Student: The target is a nucleotidyltransferase family protein from a Verrucomicrobiota bacterium, possibly just one domain: MDLFQELGALIGKLQEAQIDYALCGGFAVAAHGIVRATEDIDLMVQEEAMGKLRAVVEPTGFWLQPEPLFFKEGKVKIYRFVKTQSGERDFVILDVLAVTPAVRAAWETRCSLKTDFGPVPVVSREGLIQLKTLRGSGQDLDDIEKLKER

The starting design is a nanobody: EVQLVESGGGLVQAGDSLRLSCTASGRSLGDYYVAWFRQAPGKEREFVSVILRSLNISDYADSVRGRFSISADSAKNTVYLQMNSLKPEDTAVYYCAVADGSRRRLRPNEEDYDHWGQGTQVTVSS

Predicted structure:
């Protein structure tokens, strides 16, 4: 399963359905010109859009997992979807970060960037720094440093 | 050595529900793929459902999606298969099995499963 092809197909479906979203996570970092390996697709949407998002992505094989993931004492809420092929070795995770008060600034400052898929709404450099500071992983700390260098 | 014990099978009518349990002893299931397979008489064993708790993800065979639900209870070292809206074609011996969860493959080949339970019979009459 080619992750880049999955991203392109997903973006096409979201824009066709007029879902208000923003690319975040590793692909958003790459859209800002910082090259690194990434294995998952990460988006932000408002909670109100989750039902429509699910209706768009499940027919493509991204199945919503039963329980949202909560981090930072419930301040960060992620809806996880997984896509596999029967008999395939790989799976792709789609994580959809719900816009909560803790992450609202990152949502509100999202911007349009040119990508191989055309213009795509992406969390800004400042927004990515805010989201990664909130999580604080080793990869997040490295990404923060590189984002600040511009 | 890990030991897996399935329970919860039985004889039920079409449309009924059953919940199967797979309890592990000897080792924690936390970092393993835990899957249910089933085998009807005269048929090959087939995949039913899988859970990987470390990533909180699960998947299902198309024939059971929407009717079956897999979950885990870490405190009891147990994985459950909730089977709703049962049909006669669900009649089979159900096996739980575990595979190393360090690889990025949600549906490992059957051969990748290191330990298997003895199975529990589910019979659905019409």
């Amino acid at each position: 399963m080619d992750l880049f092809q999955e991203l392109g197909a997903l973006i096409g479906k979201l824009q066709e359905a007029q879902i208000d979203y923003a690319l975040c996570g590793g692909f958003a970092v790459a859209a800002h010109g910082i090259v690194r390996a990434t294995e998952d697709i990460d988006l932000m949407v408002q909670e109100e859009a989750m039902g429509k998002l699910r209706a768009v992505v499940e027919p493509t094989g991204f199945w919503l997992q039963p329980e949202p993931l909560f981090f930072k004492e419930g301040k960060v809420k992620i809806y996880r979807f997984v896509k596999t092929q029967s008999g395939e070795r790989d799976f792709v995770i789609l994580d959809v970060l719900a816009v909560t008060p803790a992450v609202r600034a990152a949502w509100e400052t999202r911007c349009s960037l040119k990508t191989d898929f055309g213009p795509v709404p992406v969390v800004s450099r400042e927004g990515l720094i805010q989201l990664k500071t909130l999580r604080g992983s080793g990869q997040d700390l490295d990404d923060i440093e590189k984002l600040k260098e511009r | 050595e890990v030991q897996l014990v399935e329970s919860g099978g039985g004889l039920v009518q079409a449309g009924d529900s059953l919940r199967l349990s797979c309890t592990a002893s000897g080792r924690s299931l936390g970092d393993y793929y835990v899957a249910w397979f089933r085998q009807a008489p005269g048929k090959e064993r087939e995949f039913v459902s899988v859970i990987l708790r470390s990533l909180n993800i699960s998947d299902y065979a198309d024939s059971v999606r929407g009717r079956f639900s897999i979950s885990a209870d870490s405190a009891k070292n147990t994985v459950y298969l909730q089977m709703n809206s049962l049909k006669p074609e669900d009649t089979a011996v159900y096996y739980c099995a575990v595979a190393d969860g360090s690889r990025r493959r949600l549906r490992p080949n059957e051969e990748d499963y290191d330990h298997w339970g003895q199975g529990t019979q589910v019979t659905v009459s019409s």

How does it sit?

Tutor: Mainly on two loops, CDR2 and CDR3. Numbering runs sequentially along each chain, without an antibody scheme. The binder's Leu55, Ile57 and Leu106 gather around the target's Phe91, on a strand surface that includes Val82. Binder Ser58 hydrogen-bonds to target Gln65, and binder Arg104 forms salt bridges with target Glu39 and Asp40. All structures and binding effects here are computed estimates, untested by experiment.

Student: Would arginine in place of Gly30, valine in place of Ile57 and phenylalanine in place of Leu106 be a step backward?

Tutor: No, a predicted step forward, and this design becomes the baseline, the best so far. Val57 keeps the target's Val82 and Phe91 while trading Arg80 for Ile93. Phe106 retains leucine's packing and adds a backbone hydrogen bond with target Arg89. Binder Asp59 and Arg105 gain salt bridges to target Arg89 and Asp90, respectively. Arg30, in CDR1, makes no lasting contact. The credit can't be divided among the edits.

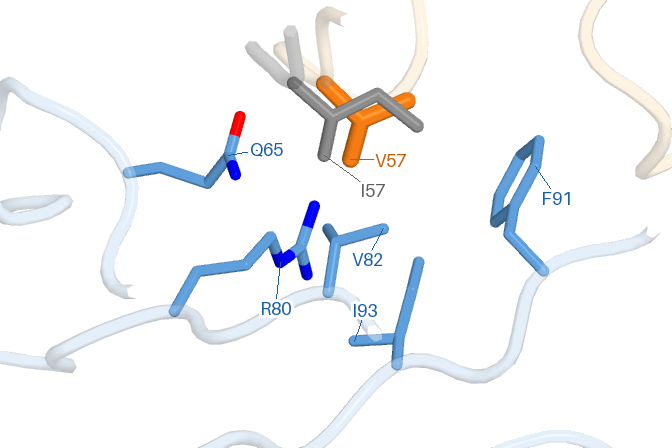
Valine in place of Ile57 near target Val82, Phe91 and Ile93, with the old side chain gray, the new one orange and target residues blue. Only one of the repeated predictions is pictured each time, with dashes for its possible hydrogen bonds; the text follows the consensus of the predictions, so the two can differ.

Student: Does valine in place of Pro108, in CDR3, bind worse than the baseline?

Tutor: No, it's predicted to bind better, so it is carried forward. Both residues lie against the target's Arg89, so the contacts don't explain the gain. Removing proline's ring may let the loop settle more comfortably.

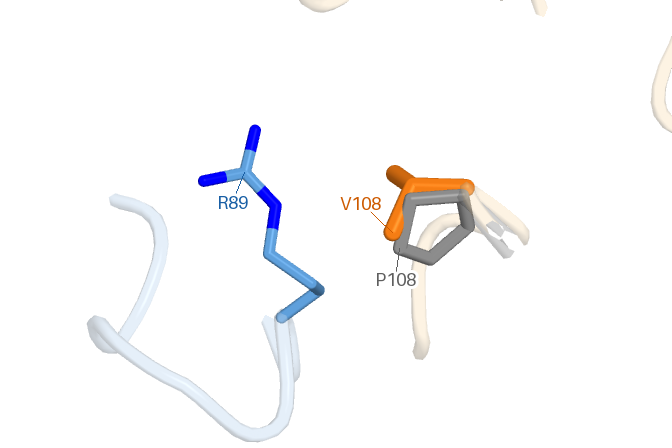
Valine in place of Pro108, beside target Arg89.

Student: Does binding rise with glutamine in place of Leu55?

Tutor: No, predicted binding falls, and leucine stays. The backbone hydrogen bond to the target's Arg80 survives, but packing against Phe91 and Ile93 goes. A polar amide probably makes a poor cover for those greasy side chains.

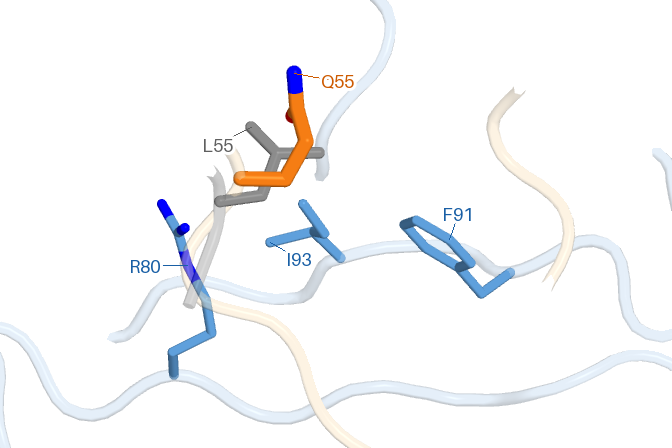
Glutamine in place of Leu55, with target Arg80, Phe91 and Ile93.

Student: How's binding affected by arginine in place of Val57?

Tutor: Very negatively, by prediction, so the baseline holds. Valine nestles against the target's Val82, Phe91 and Ile93, whereas this design finds no reliable way to dock. A long, charged side chain plausibly cannot fit that hydrophobic spot, especially with target Arg80 nearby.

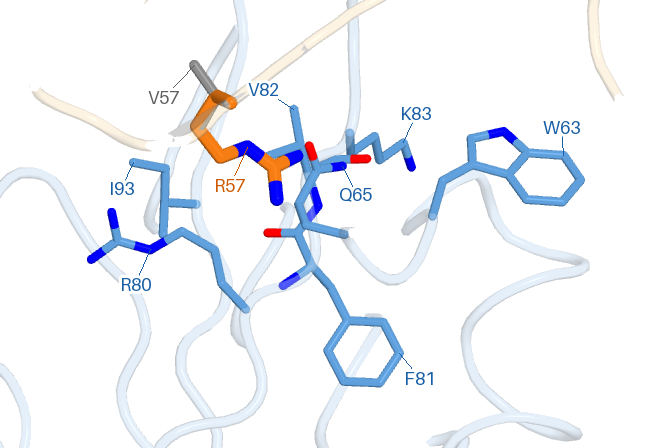
Arginine in place of Val57, laid onto the earlier pose near target Arg80, Val82 and Ile93.

Student: Is proline in place of Leu55 an upgrade?

Tutor: No, a predicted downgrade, and it isn't kept. Proline still touches the target's Phe91 and Ile93 and adds Gln65 and Val82, but the backbone bond to Arg80 disappears. Binder Arg104 loses its salt bridge to target Glu39 and approaches the like-charged Arg80. Those polar changes may outweigh the extra packing.

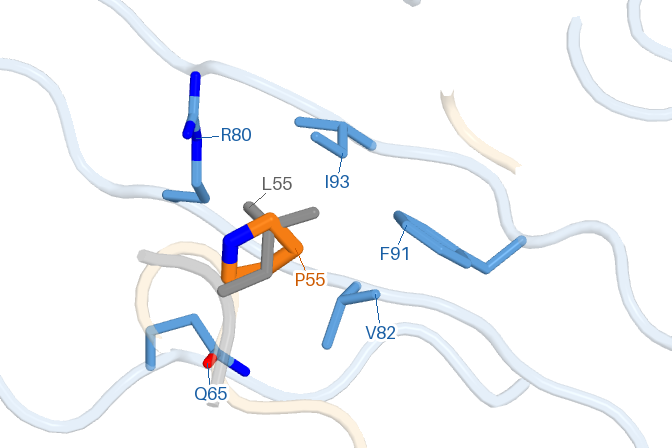
Proline in place of Leu55 near target Gln65, Val82, Phe91 and Ile93, with the old binder laid onto the new pose.

Student: Would methionine in place of Tyr33, proline in place of Leu55 and arginine in place of Asn56 set the binder back?

Tutor: No, they move it forward in the prediction, giving a new baseline. Pro55 rests on the target's Phe91 and Ile93. Arg56 gives up asparagine's contact with target Leu69 and takes over the backbone bond to Arg80. In CDR1, Met33 lets go of target Phe91, while binder Leu52 now reaches it. Since proline alone does worse, its companions evidently matter, perhaps by restoring that backbone bond.

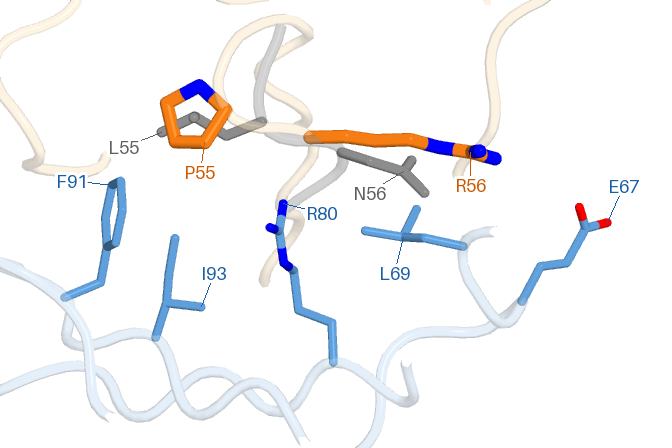
Proline in place of Leu55 and arginine in place of Asn56, near target Leu69, Arg80, Phe91 and Ile93.

Student: Is a design with glycine in place of Pro55, isoleucine in place of Val57 and leucine in place of Arg104 worse at binding?

Tutor: Yes, far worse as modelled, so we drop it. No dependable pose emerges. Glycine has no side chain to cover the target's Phe91 and Ile93, isoleucine adds bulk, and leucine cannot make salt bridges with target Glu39 and Asp40. Any of these could contribute.

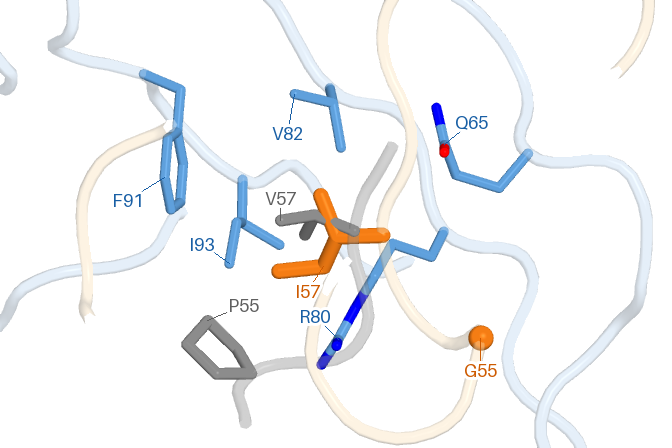
Isoleucine in place of Val57 and glycine in place of Pro55, near target Val82, Phe91 and Ile93.

Student: Does binding rise with glutamine in place of Arg53, in CDR2?

Tutor: No, computed binding falls sharply, and the baseline stands. Neither residue keeps in touch with the target, yet the loop's grip changes. Binder Arg56 switches its backbone bond from target Arg80 to Gln65, Ser58 loses its own backbone bond there, and Val57 leaves target Ile93. The effect looks indirect.

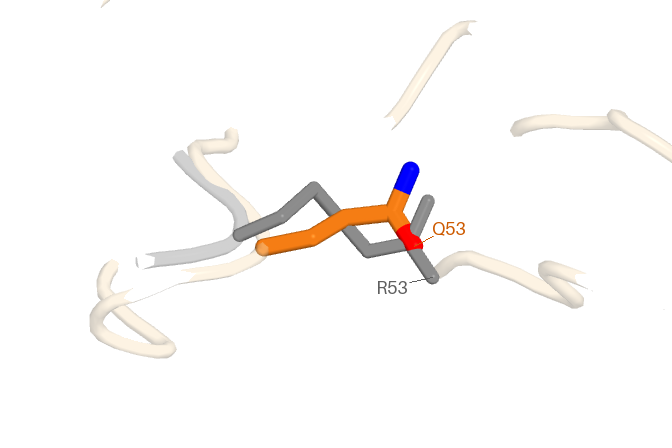
Glutamine in place of Arg53, with the old binder laid onto the new pose and no target residue close enough to draw.

Student: How's binding affected by tyrosine in place of Phe106?

Tutor: It's predicted to suffer badly, so phenylalanine stays. Tyrosine keeps the target's Phe91 and the backbone bond with Arg89, but leaves Val82 to lean on Thr84 and Arg89. Binder Asp59 loses its links to both of those. The added hydroxyl may displace the ring and disturb that polar network.

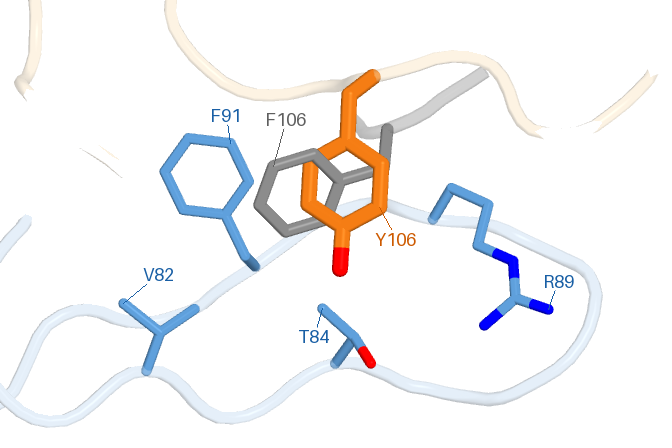
Tyrosine in place of Phe106, among target Val82, Thr84, Arg89 and Phe91.

Student: Are threonine in place of Ser58, phenylalanine in place of Arg105 and threonine in place of Phe106 an upgrade?

Tutor: No, a large predicted downgrade, and none is kept. Thr58 preserves the hydrogen bonds to the target's Gln65. Phe105 merely touches target Arg89, giving up arginine's salt bridge to Asp90 and hydrogen bond to the Glu88 backbone. The small Thr106 no longer reaches target Val82. The CDR3 losses are the likelier cause, though no edit is isolated.

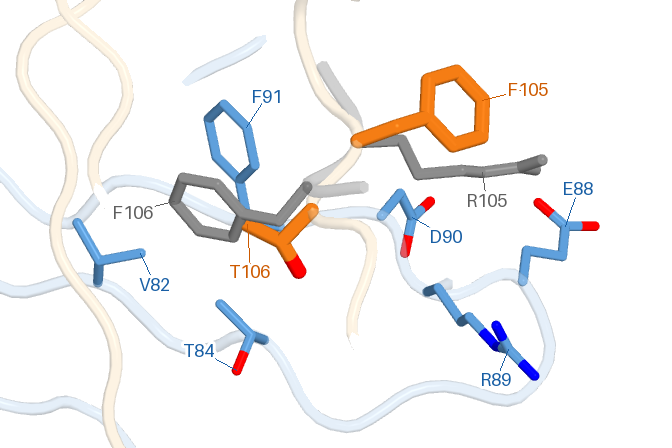
Phenylalanine in place of Arg105 and threonine in place of Phe106, near target Val82, Glu88, Arg89, Asp90 and Phe91.

Student: Would proline in place of Ser58, lysine in place of Arg105 and glycine in place of Val108 be a step backward?

Tutor: Yes, predicted binding worsens greatly, leaving the baseline unchanged. The model gives no trustworthy arrangement, so I can only infer why. Proline lacks serine's hydrogen-bond donors for the target's Gln65, lysine has fewer than arginine for Glu88 and Asp90, and glycine removes the side chain lying against Arg89.

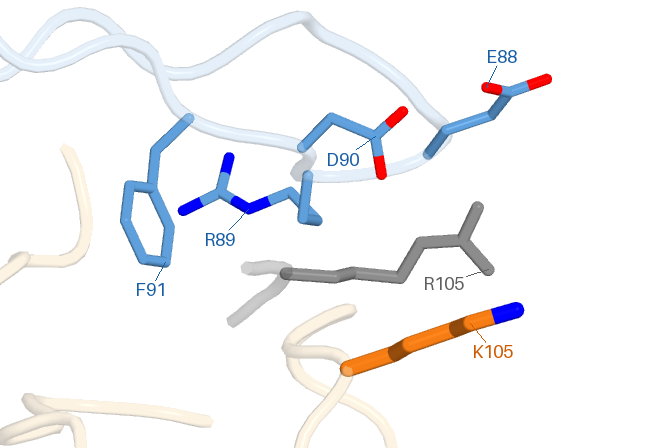
Lysine in place of Arg105, laid onto the earlier pose near target Glu88, Arg89 and Asp90.

Student: Does the binder do worse with leucine in place of Pro55, lysine in place of Arg104 and isoleucine in place of Phe106?

Tutor: Yes, much worse by prediction, so these go too. Leu55 reclaims the backbone bond to the target's Arg80 but misses Ile93. Lys104 keeps the salt bridge to target Asp40, yet loses the one to Glu39 and the backbone pairing with Phe91. Ile106 falls short of target Val82. Retaining charge and greasiness apparently isn't enough when the shapes change.

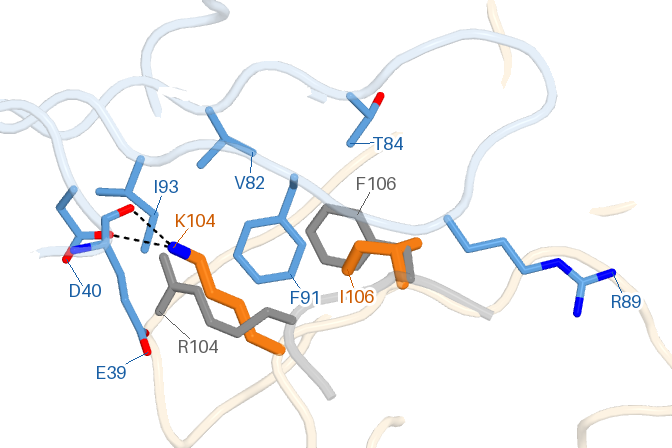
Lysine in place of Arg104 and isoleucine in place of Phe106, near target Glu39, Asp40, Val82 and Phe91.

Student: Does binding rise with valine in place of Pro55, leucine in place of Val57 and glutamine in place of Arg105?

Tutor: No, it's expected to fall steeply, and the baseline remains. No convincing pose is found. Neutral glutamine cannot form a salt bridge with the target's Asp90, and the two CDR2 edits reshape the surface facing Phe91 and Ile93. Their effects can't be separated.

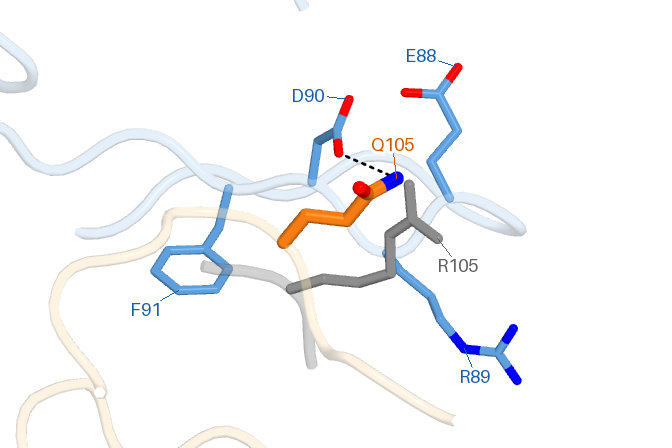
Glutamine in place of Arg105, near target Glu88, Arg89 and Asp90.

Student: How's binding affected by glutamine in place of Arg53, glutamate in place of Asp100 and serine in place of Asp114?

Tutor: Positively, in the model, and this becomes the baseline. None of these positions holds a contact with the target, before or after. Binder Phe106 gains packing on target Thr84, and Arg104 loses packing on Glu39 while keeping its salt bridge, which hardly explains the gain. Gln53 alone does far worse, so the two CDR3 edits seem to compensate, perhaps through loop shape or charge balance.

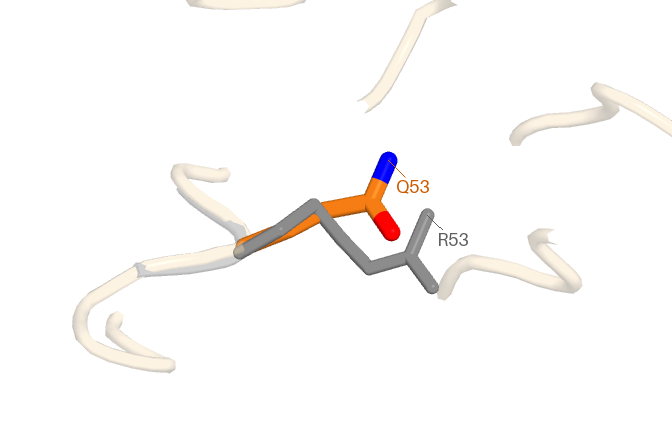
Glutamine in place of Arg53, with no target residue close enough to draw.

Student: Are histidine in place of Arg56, isoleucine in place of Val57 and tyrosine in place of Arg107 an upgrade?

Tutor: No, a steep predicted downgrade, so they are set aside. His56 keeps the backbone bond to the target's Arg80 and adds Leu69. Ile57 keeps valine's partners and also touches Arg80. Position 107, in CDR3, has no persistent contact either way. These contacts don't account for the drop, and touching more clearly needn't help.

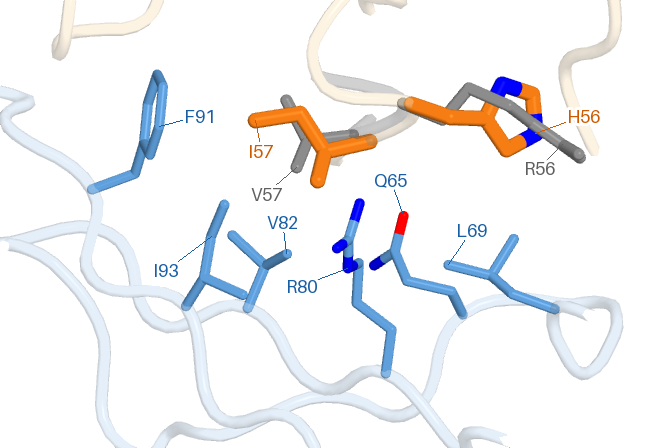
Isoleucine in place of Val57 and histidine in place of Arg56, near target Leu69, Arg80, Val82, Phe91 and Ile93.

Student: Which design comes out best overall?

Tutor: The one combining Arg30, Met33, Gln53, Pro55, Arg56, Val57, Glu100, Phe106, Val108 and Ser114. It has a confidently modelled interface and is predicted to bind far better than the start.

Its sequence is: EVQLVESGGGLVQAGDSLRLSCTASGRSLRDYMVAWFRQAPGKEREFVSVILQSPRVSDYADSVRGRFSISADSAKNTVYLQMNSLKPEDTAVYYCAVAEGSRRRFRVNEEDYSHWGQGTQVTVSS

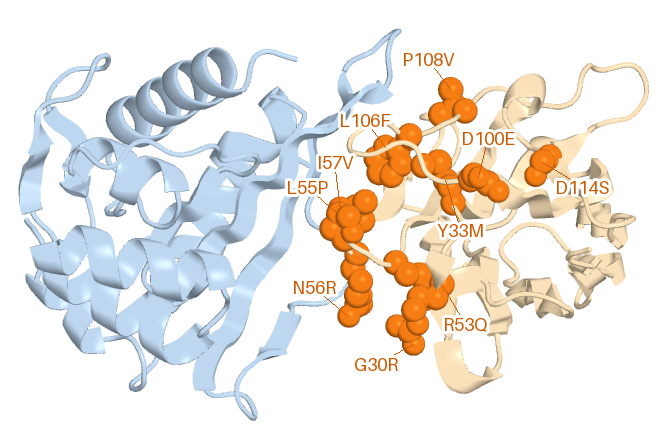
The whole final complex, with the target pale blue, the binder pale orange and side chains that differ from the start as orange spheres.

Student: So what does this target want from a binder?

Tutor: The predictions favor a closely fitted hydrophobic cover over the target's Val82, Phe91 and Ile93. The binder supplies it with Leu52, a compact valine at 57, phenylalanine at 106, and proline at 55 when accompanied by Met33 and Arg56.

Around that cover, they favor polar partners. Binder Arg103 and Arg104 meet target Glu39, with Arg104 also reaching Asp40, and Arg105 meets target Glu88 and Asp90. Binder Ser58 bonds to target Gln65, and binder Asp59 to target Thr84 and Arg89, where binder Val108 also rests. Backbone bonds from binder positions 56, 104 and 106 hold both loops in place.

They disfavor glutamine at 55, arginine at 57 and tyrosine at 106. Every design replacing Arg104 or Arg105 also fares badly, even with lysine, though always alongside other edits. And as positions 53 and 55 show, an edit needs judging together with its companions.